# Designing a minibinder for a Streptomyces carrier domain-containing protein

The target is a carrier domain-containing protein from Streptomyces.

Target sequence: MPGRTPSSPSETPSADATPAGQQLARLCELFGQSLGTPCGPRDSLFDLGGDSLTVTRLISSVHRELAAELTFQDVIDHPSPHELAQLVGGAGRPPGDSP

Starting binder sequence: ETLAELIEELVEVALSGGDKEDKKEEVEEIKEKAEEKKSDPKVEFLLNMLFQLVDYYFEIDDDDEESEDIKSSIKQLRDYLIDYVSDD

Predicted structure:
């Protein structure tokens, strides 16, 4: 019997131990905190009941926790943790020291 | 007035330093005019998001920790929405 069954039926299929997988898992966590409900890597923030205040809080928490700057447009156009993880980690959008 | 002009006016009033109750009343009038000019589902979606942010902004104190973040999102959504409705 495999001994690594999660205690919850909800799953995070893309979360692994690599730096990219850890960042994606962190984004899912931040999405869930902003939404007040668990969010998987490919779930749309808006399909789970997120609104513009949710987007604002997500942007703030990503800046604080991941040192990355997202715009409101970024979230509207890429409303899932998987999509935003690619912007933060792979798209070369580092947080700037200047505003 | 065009929809872009109404969006500009709504945000200008919302972020002004004027009396909160006067701003709320003026914003509600602008919302009604903007609702009459909705053209497609994406415009409706973006407008509703903007209205919700502005409504929340009126609910928090000026020194609230979220105040700057909410203002920034209002401005970004304003610019995105104006660009979308003016892009022709």

All structures and outcomes here are computed predictions, untested by experiment.

## Around the target's Phe46 and Ser52

The first candidate, Met49→Val + Tyr80→Leu, is predicted to be very harmful. In the starting binder, Met49 on helix 3 lies against the target's Phe46, Ser52, Phe72 and Ile76 and makes a backbone hydrogen bond to that serine. Tyr80, on helix 4, rests on the target's Gln73 and Ile76 and hydrogen-bonds to its Asp77. The variant has no reliable binding position, perhaps because valine lacks methionine's reach and leucine lacks tyrosine's hydroxyl.

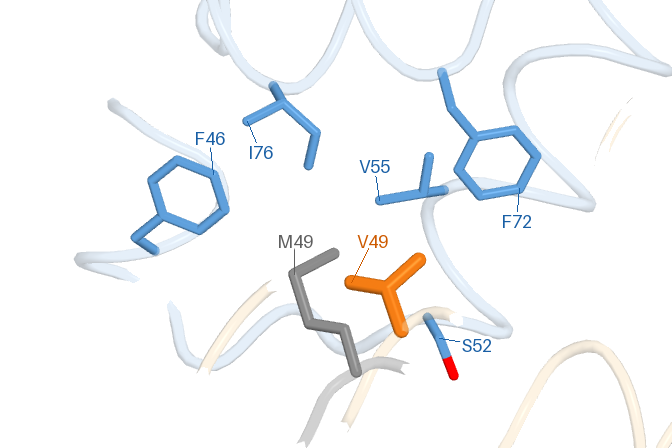
Met49→Val near the target's Phe46, Ser52, Phe72 and Ile76, with the old side chain gray, the new one orange and target residues blue. Here and below, any dashes link polar atoms that lie close in one sampled model; the description keeps to bonds found in a majority of the models.

Gln52→Ala + Leu77→Met is expected to hurt. The binder's Gln52, on helix 3, hydrogen-bonds to the target's Asp51 and Ser52, whereas alanine only grazes the serine. On helix 4, Met77 keeps leucine's contact with the target's Phe72 and also reaches its Ile76. The added packing may not repay the lost polar bonds, though neither replacement is tested alone.

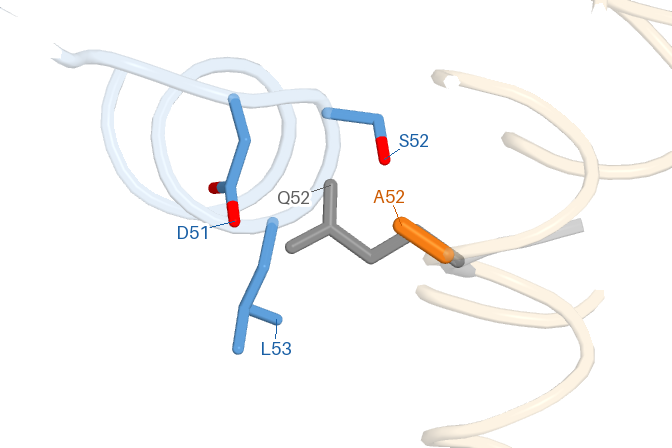
Gln52→Ala beside the target's Asp51, Ser52 and Leu53.

With Phe45→Met + Gln76→Tyr, the binder is predicted to bind much more weakly. Its Phe45, on helix 3, meets the target's Phe46, but methionine finds no lasting partner, and the binder's Met49 loses that ring too. On helix 4, Tyr76 lies against the target's Thr71 and Phe72 as glutamine does, yet lacks glutamine's hydrogen bond to the Phe72 backbone. Both ends of the hydrophobic patch seem to loosen.

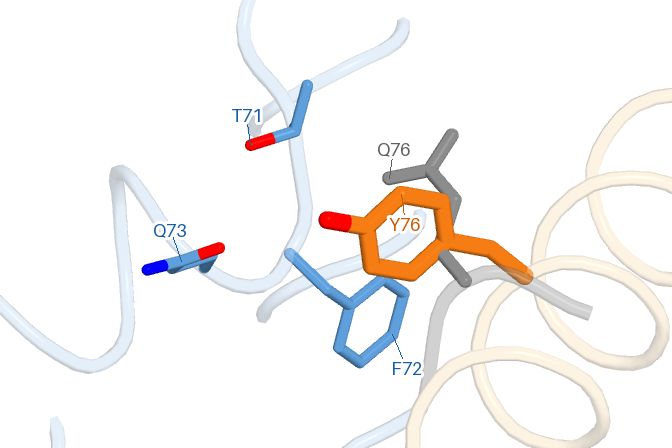
Gln76→Tyr with the target's Thr71, Phe72 and Gln73.

Phe45→His + Glu65→Ser + Ile70→Val + Ser72→Thr is predicted to be helpful, and becomes the best design so far. The binder's His45 keeps a flat ring, lightly touching the target's Phe46. Val70, on helix 4, only brushes the target's Leu53 and Thr56, where isoleucine rests on the threonine. Binder positions 65, in a loop, and 72, on helix 4, make no stable contact before or after. Elsewhere, the binder's Tyr80 adds packing against the target's Asp77, while its Gln52 now only grazes the target. These contacts do not clearly explain the gain, and all four replacements are carried forward together.

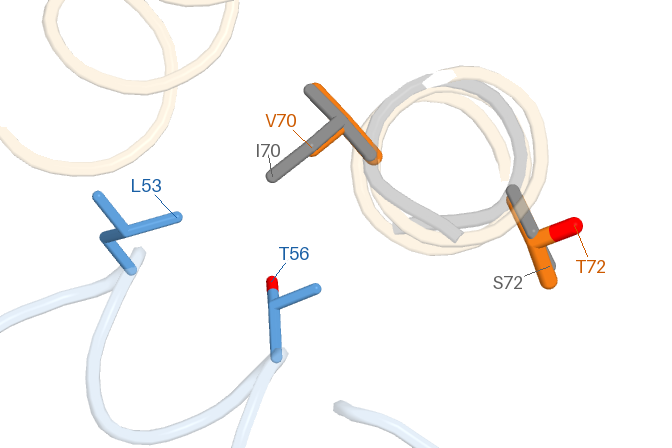
Ile70→Val + Ser72→Thr, with the target's Leu53 and Thr56.

## The binder's Leu53 and its flanking tyrosines

Leu53→Asp + Tyr80→Phe is predicted to be severely damaging. The binder's Leu53, on helix 3, sits against the target's Ser52 and Phe72, and the variant yields no dependable complex. Aspartate would put a charge beside an aromatic face, where shedding water is costly. Phenylalanine, meanwhile, lacks the hydroxyl that bonds to the target's Asp77.

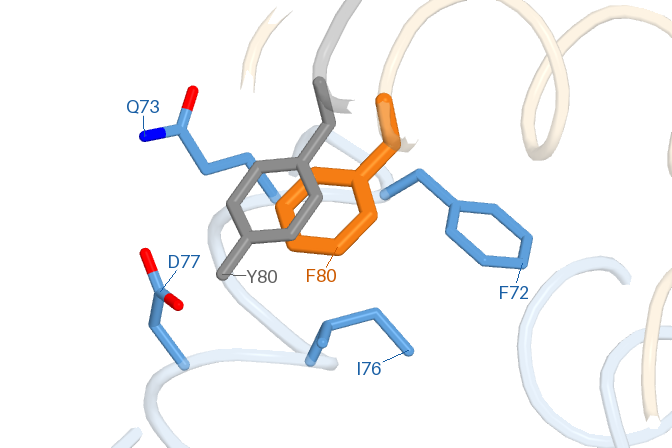
Tyr80→Phe near the target's Phe72, Gln73, Ile76 and Asp77.

The candidate Tyr56→Leu + Tyr80→Leu is predicted to bind more weakly. The binder's Tyr56, on helix 3, covers the target's Leu53 and hydrogen-bonds to its Arg57; leucine keeps only the packing. Leu80 still touches the target's Gln73 but loses Ile76 and Asp77. Tyrosine probably suits these sites because it offers both a broad ring and a polar tip. The complex persists, however, which suggests that Leu80 alone does not account for the first candidate's collapse.

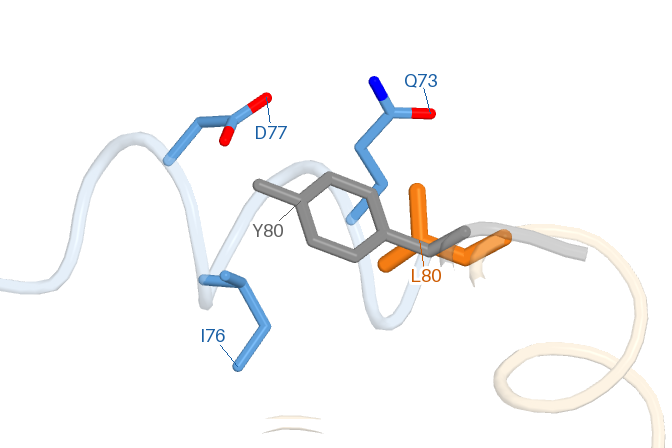
Tyr80→Leu with the target's Gln73, Ile76 and Asp77.

Gln52→Ile + Tyr56→Ser + Ser73→Met + Gln76→Ala is expected to hurt badly. The binder's Ile52 settles against the target's Asp51, but Ser56 scarcely reaches the target's Leu53 and loses the bond to Arg57. On helix 4, the binder's Ser73 nestles against the target's Thr56 and Phe72 and hydrogen-bonds to the threonine; methionine retains the packing without the bond. Ala76 leaves the target altogether, and the binder's Tyr80 no longer leans on the target's Asp77. The lost hydrogen bonds are a plausible cause.

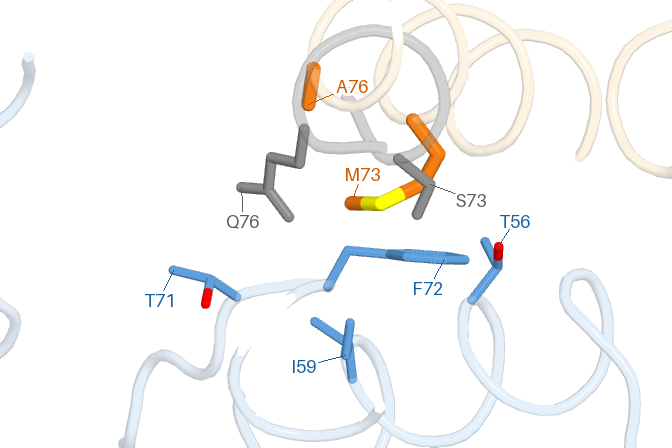
Ser73→Met + Gln76→Ala near the target's Thr56, Ile59, Thr71 and Phe72.

For Gln52→Thr + Leu53→Ser, the prediction is much weaker binding. The binder's Thr52 just touches the target's Asp51, while Ser53 gives up the target's Phe72 and hydrogen-bonds to its Ser52 instead. The whole binder shifts. Its Lys42 forms a salt bridge with the target's Asp77, its Leu46 meets the target's Phe46, and its Met49 meets Asp51. In exchange, Met49 loses the target's Phe72 and the backbone bond to Ser52, and the binder's Tyr56 slips off the target's Leu53. New polar contacts appear to be poor compensation for a disturbed hydrophobic centre.

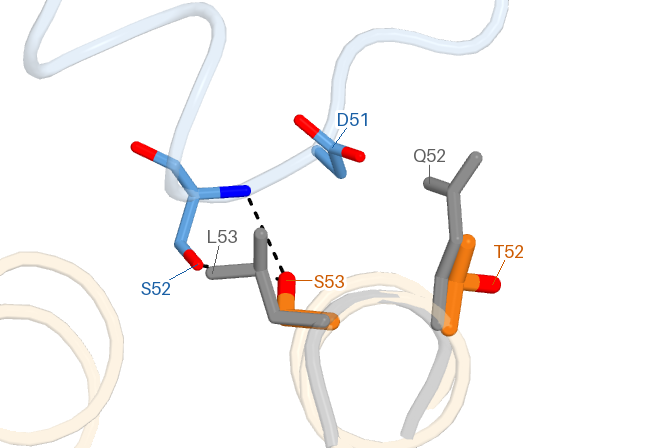
Leu53→Ser + Gln52→Thr beside the target's Asp51 and Ser52, with the old binder laid onto the new pose.

Met49→Arg + Leu53→Gln + Tyr56→Ile + Tyr80→Phe is predicted to be very harmful. No credible arrangement with the target remains. The candidate puts charged or polar groups at two binder positions facing the target's Phe72, and removes the hydroxyls that bond to its Arg57 and Asp77. Any of these changes could contribute.

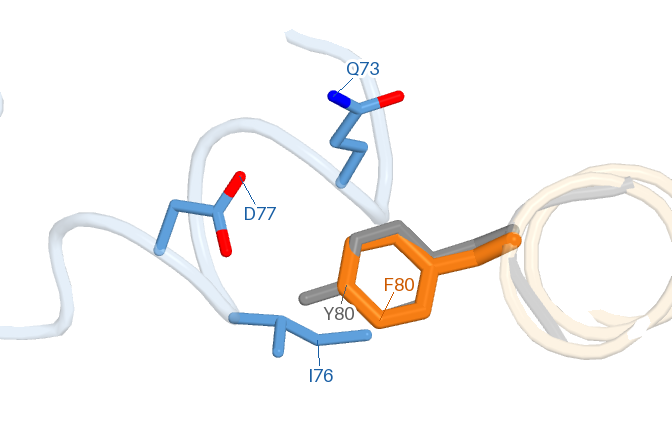
Tyr80→Phe near the target's Gln73, Ile76 and Asp77, with the variant laid onto the earlier design's pose.

## Helix 4 and its neighbours

Leu46→Ile + Tyr56→Phe + Asp69→Phe + Val70→Pro is predicted to be highly damaging. On helix 3, the binder's Ile46 keeps leucine's contact with the target's Ile76, and Phe56 stays on the target's Leu53 without bonding to Arg57. On helix 4, Phe69 trades aspartate's hydrogen bond to the target's Ser60 for packing on Thr56 and Ser60, while Pro70 loses touch with the target. The binder's Glu66 also loses its salt bridge to the target's Arg57, Ser73 its packing on Thr56, and Met49 its contact with Phe72. Proline cannot donate a backbone hydrogen bond, so a distorted helix could explain such widespread losses.

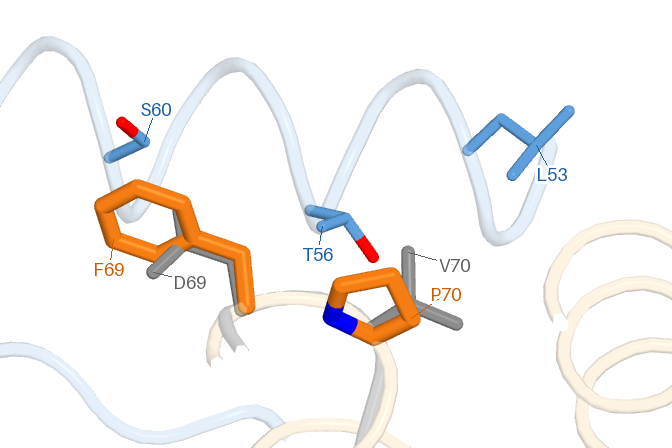
Asp69→Phe + Val70→Pro with the target's Leu53, Thr56 and Ser60.

Much weaker binding is predicted for Gln76→Ser + Leu77→Trp. The binder's Ser76 keeps neither the contact with the target's Thr71 nor the bond to the Phe72 backbone. Trp77 spans the target's Phe72 and Ile76, but the binder's Leu46 and Met49 lose Ile76 and Phe72 respectively, and its Tyr80 loses the hydrogen bond to the target's Asp77. The bulky ring may crowd its neighbours off the surface.

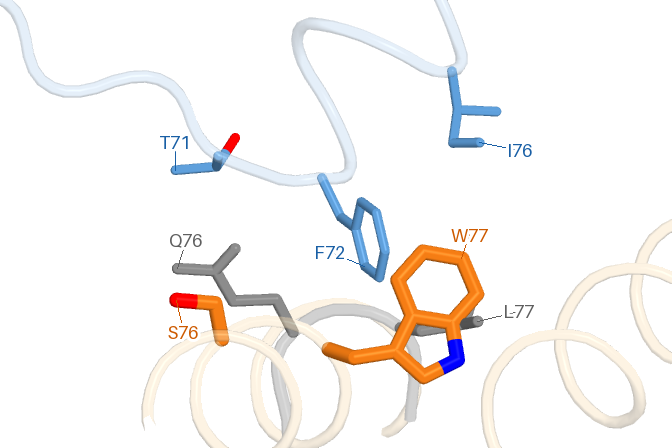
Leu77→Trp + Gln76→Ser near the target's Thr71, Phe72 and Ile76.

Leu53→Ile + Glu66→Met + Asp69→Asn + Tyr80→Asp is expected to hurt greatly. The modelled binder finds no secure placement. Its Met66 cannot form a salt bridge with the target's Arg57, and Asp80 would face the like-charged Asp77 of the target. Asn69 could in principle still bond to the target's Ser60, and Ile53 remains hydrophobic, but the effect of these milder replacements cannot be separated from the rest.

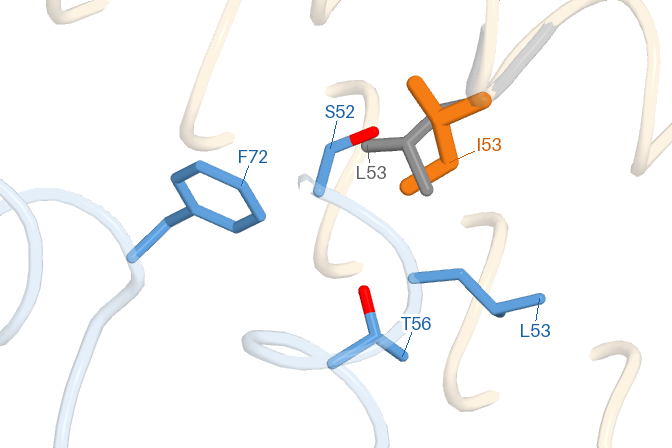
Leu53→Ile near the target's Ser52, Leu53, Thr56 and Phe72, with the variant laid onto the earlier design's pose.

The pair Met49→Arg + Val70→Leu is predicted to be severely harmful. Again the complex is uncertain. Leucine modestly enlarges a binder residue that only skims the target's Leu53 and Thr56. Arginine is the likelier cause, since it would bring a charge among the target's Phe46, Phe72 and Ile76, although it is never tried alone.

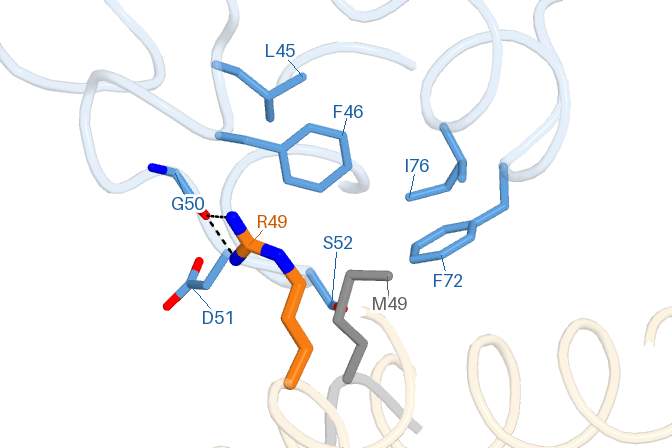
Met49→Arg among the target's Phe46, Asp51, Ser52, Phe72 and Ile76.

With Gln76→Phe + Leu77→Val, binding is predicted to be far weaker. No trustworthy pose emerges. The binder's Phe76 has no side-chain group to bond to the backbone of the target's Phe72. Valine is shorter than leucine and less suited to a helix, so it may support that target ring poorly.

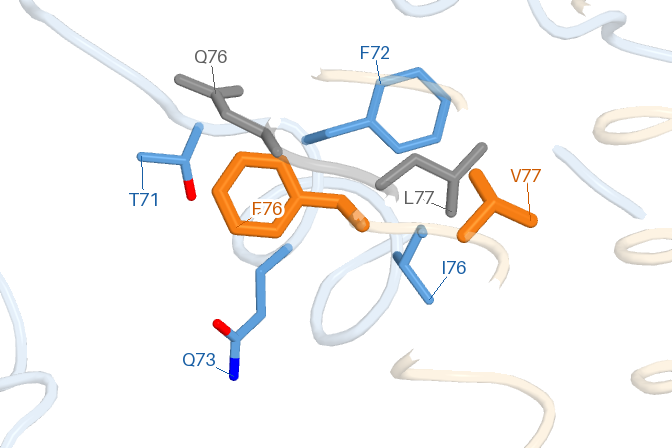
Gln76→Phe + Leu77→Val with the target's Thr71, Phe72, Gln73 and Ile76.

Gln52→Asn + Glu66→Leu + Ser73→Gln + Gln76→Glu is predicted to be very damaging. The binder has no well-defined position on the target. Its Asn52 shortens a marginal residue, Leu66 removes the charge paired with the target's Arg57, and Gln73 may be too large for the space beside the target's Thr56. Glu76 resembles glutamine in shape but lacks its hydrogen-bond donor, which may matter at the backbone of the target's Phe72.

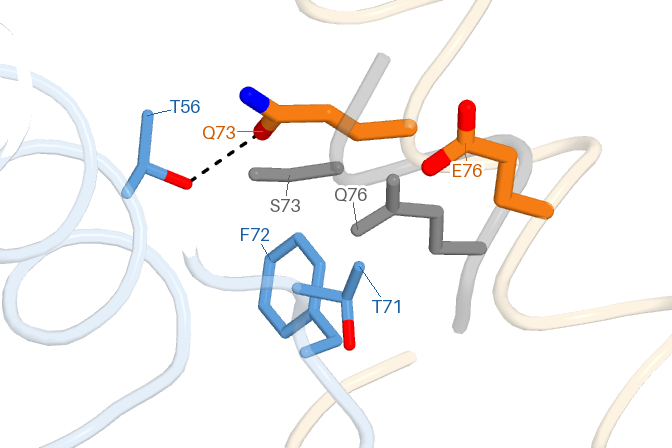
Ser73→Gln + Gln76→Glu near the target's Thr56, Thr71 and Phe72.

Leu53→Gln + Asp69→Glu + Val70→Ala + Ser73→Val is likewise expected to hurt badly. With no convincing complex, the reasons are conjectural. The binder's Gln53 brings an amide to the target's Phe72, and Val73 lacks the hydroxyl that bonds to the target's Thr56. Glu69 lengthens the partner of the target's Ser60, while Ala70 trims an already light contact.

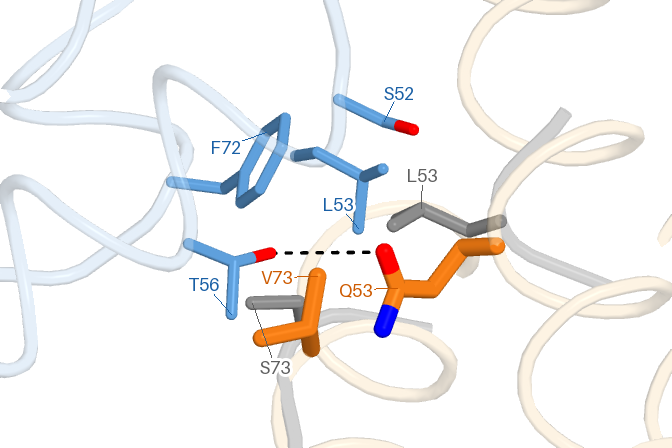
Leu53→Gln + Ser73→Val with the target's Ser52, Leu53, Thr56 and Phe72.

## The binder's ends and helix 3

Leu46→Met + Asp88→Asn is predicted to be advantageous, and both replacements pass into the new best design so far. The binder's Met46 rests on the target's Ile76, as leucine does. Position 88, at the binder's C-terminus, has no lasting target contact in either form, and Tyr80 loses its packing on the target's Asp77 while keeping the hydrogen bond. Flexible methionine may fit better, or removing a negative charge may help, but the contacts do not settle the matter.

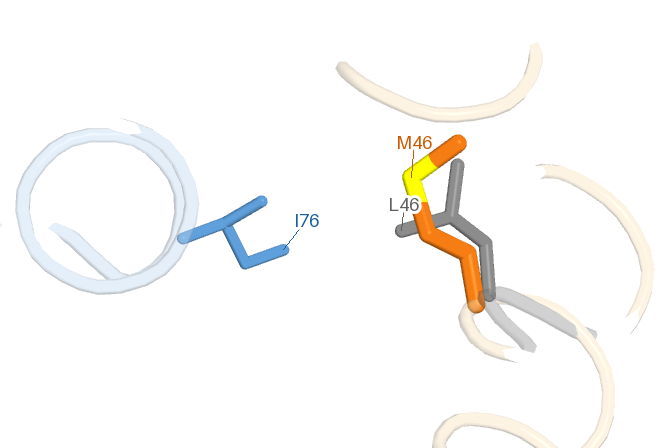
Leu46→Met beside the target's Ile76.

Thr2→Ser + Leu10→Val is predicted to be harmless, performing about the same as the best design so far, and is not kept. Binder position 2 lies in the opening loop and position 10 in helix 1. Neither engages the target before or after, which fits the lack of effect.

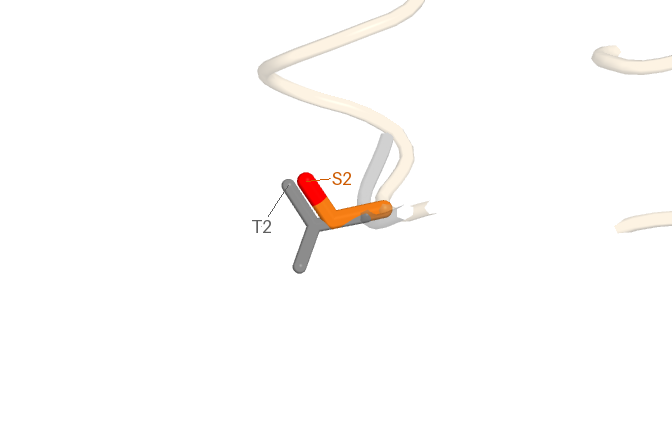
Thr2→Ser, with no target residue close enough to be drawn.

Leu53→Asn + Asp69→His is predicted to bind much more weakly. The binder's Asn53 hydrogen-bonds to the target's Ser52 and Thr56 but leaves its Phe72. His69 keeps the bond to the target's Ser60 and adds packing there, and the binder's Gln52 gains contact with the target's Leu53. However, the binder's His45 parts from the target's Phe46, and its Tyr56 no longer bonds to Arg57. As with serine at position 53, new hydrogen bonds seem unable to replace leucine's fit.

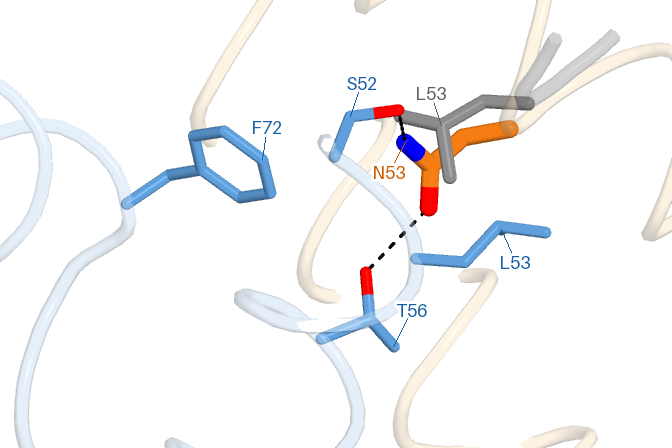
Leu53→Asn near the target's Ser52, Leu53, Thr56 and Phe72.

## What this target wants from a binder

The best design overall carries Phe45→His + Leu46→Met + Glu65→Ser + Ile70→Val + Ser72→Thr + Asp88→Asn. It is predicted to bind more tightly than the starting design, through a confidently modelled interface.

Final binder sequence: ETLAELIEELVEVALSGGDKEDKKEEVEEIKEKAEEKKSDPKVEHMLNMLFQLVDYYFEIDDDDSESEDVKTSIKQLRDYLIDYVSDN

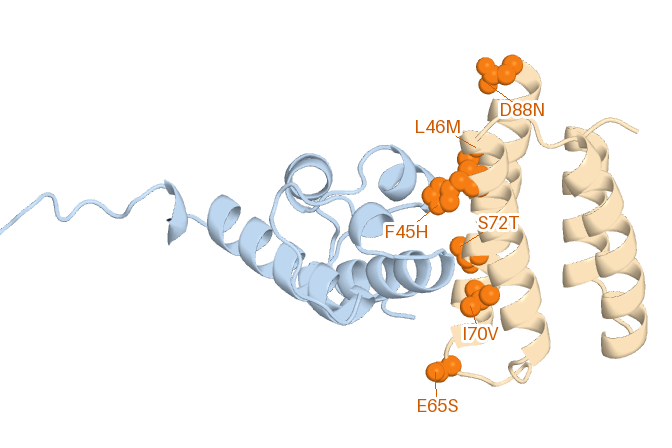
The final complex, with the target pale blue, the binder pale orange and side chains that differ from the start shown as orange spheres.

The predictions favor a hydrophobic centre in which the binder's Met49, Leu53 and Leu77 surround the target's Phe72. At its edges, they favor methionine at binder position 46 against the target's Ile76, and a ring such as histidine at 45 against the target's Phe46.

Around this centre, they favor well-placed polar partners. The binder's Tyr56 and Glu66 engage the target's Arg57, and its Tyr80 bonds to the target's Asp77. The binder's Asp69 meets the target's Ser60, its small Ser73 meets Thr56, and its Gln76 reaches the Phe72 backbone.

The predictions disfavor charged or polar side chains at binder positions 49 and 53, loss of the tyrosine hydroxyls or the Gln76 amide, tryptophan at 77 and proline within helix 4. Because every candidate combines replacements, each single-position preference is an inference. Both predicted gains come from modest changes at or beyond the rim that leave the centre intact.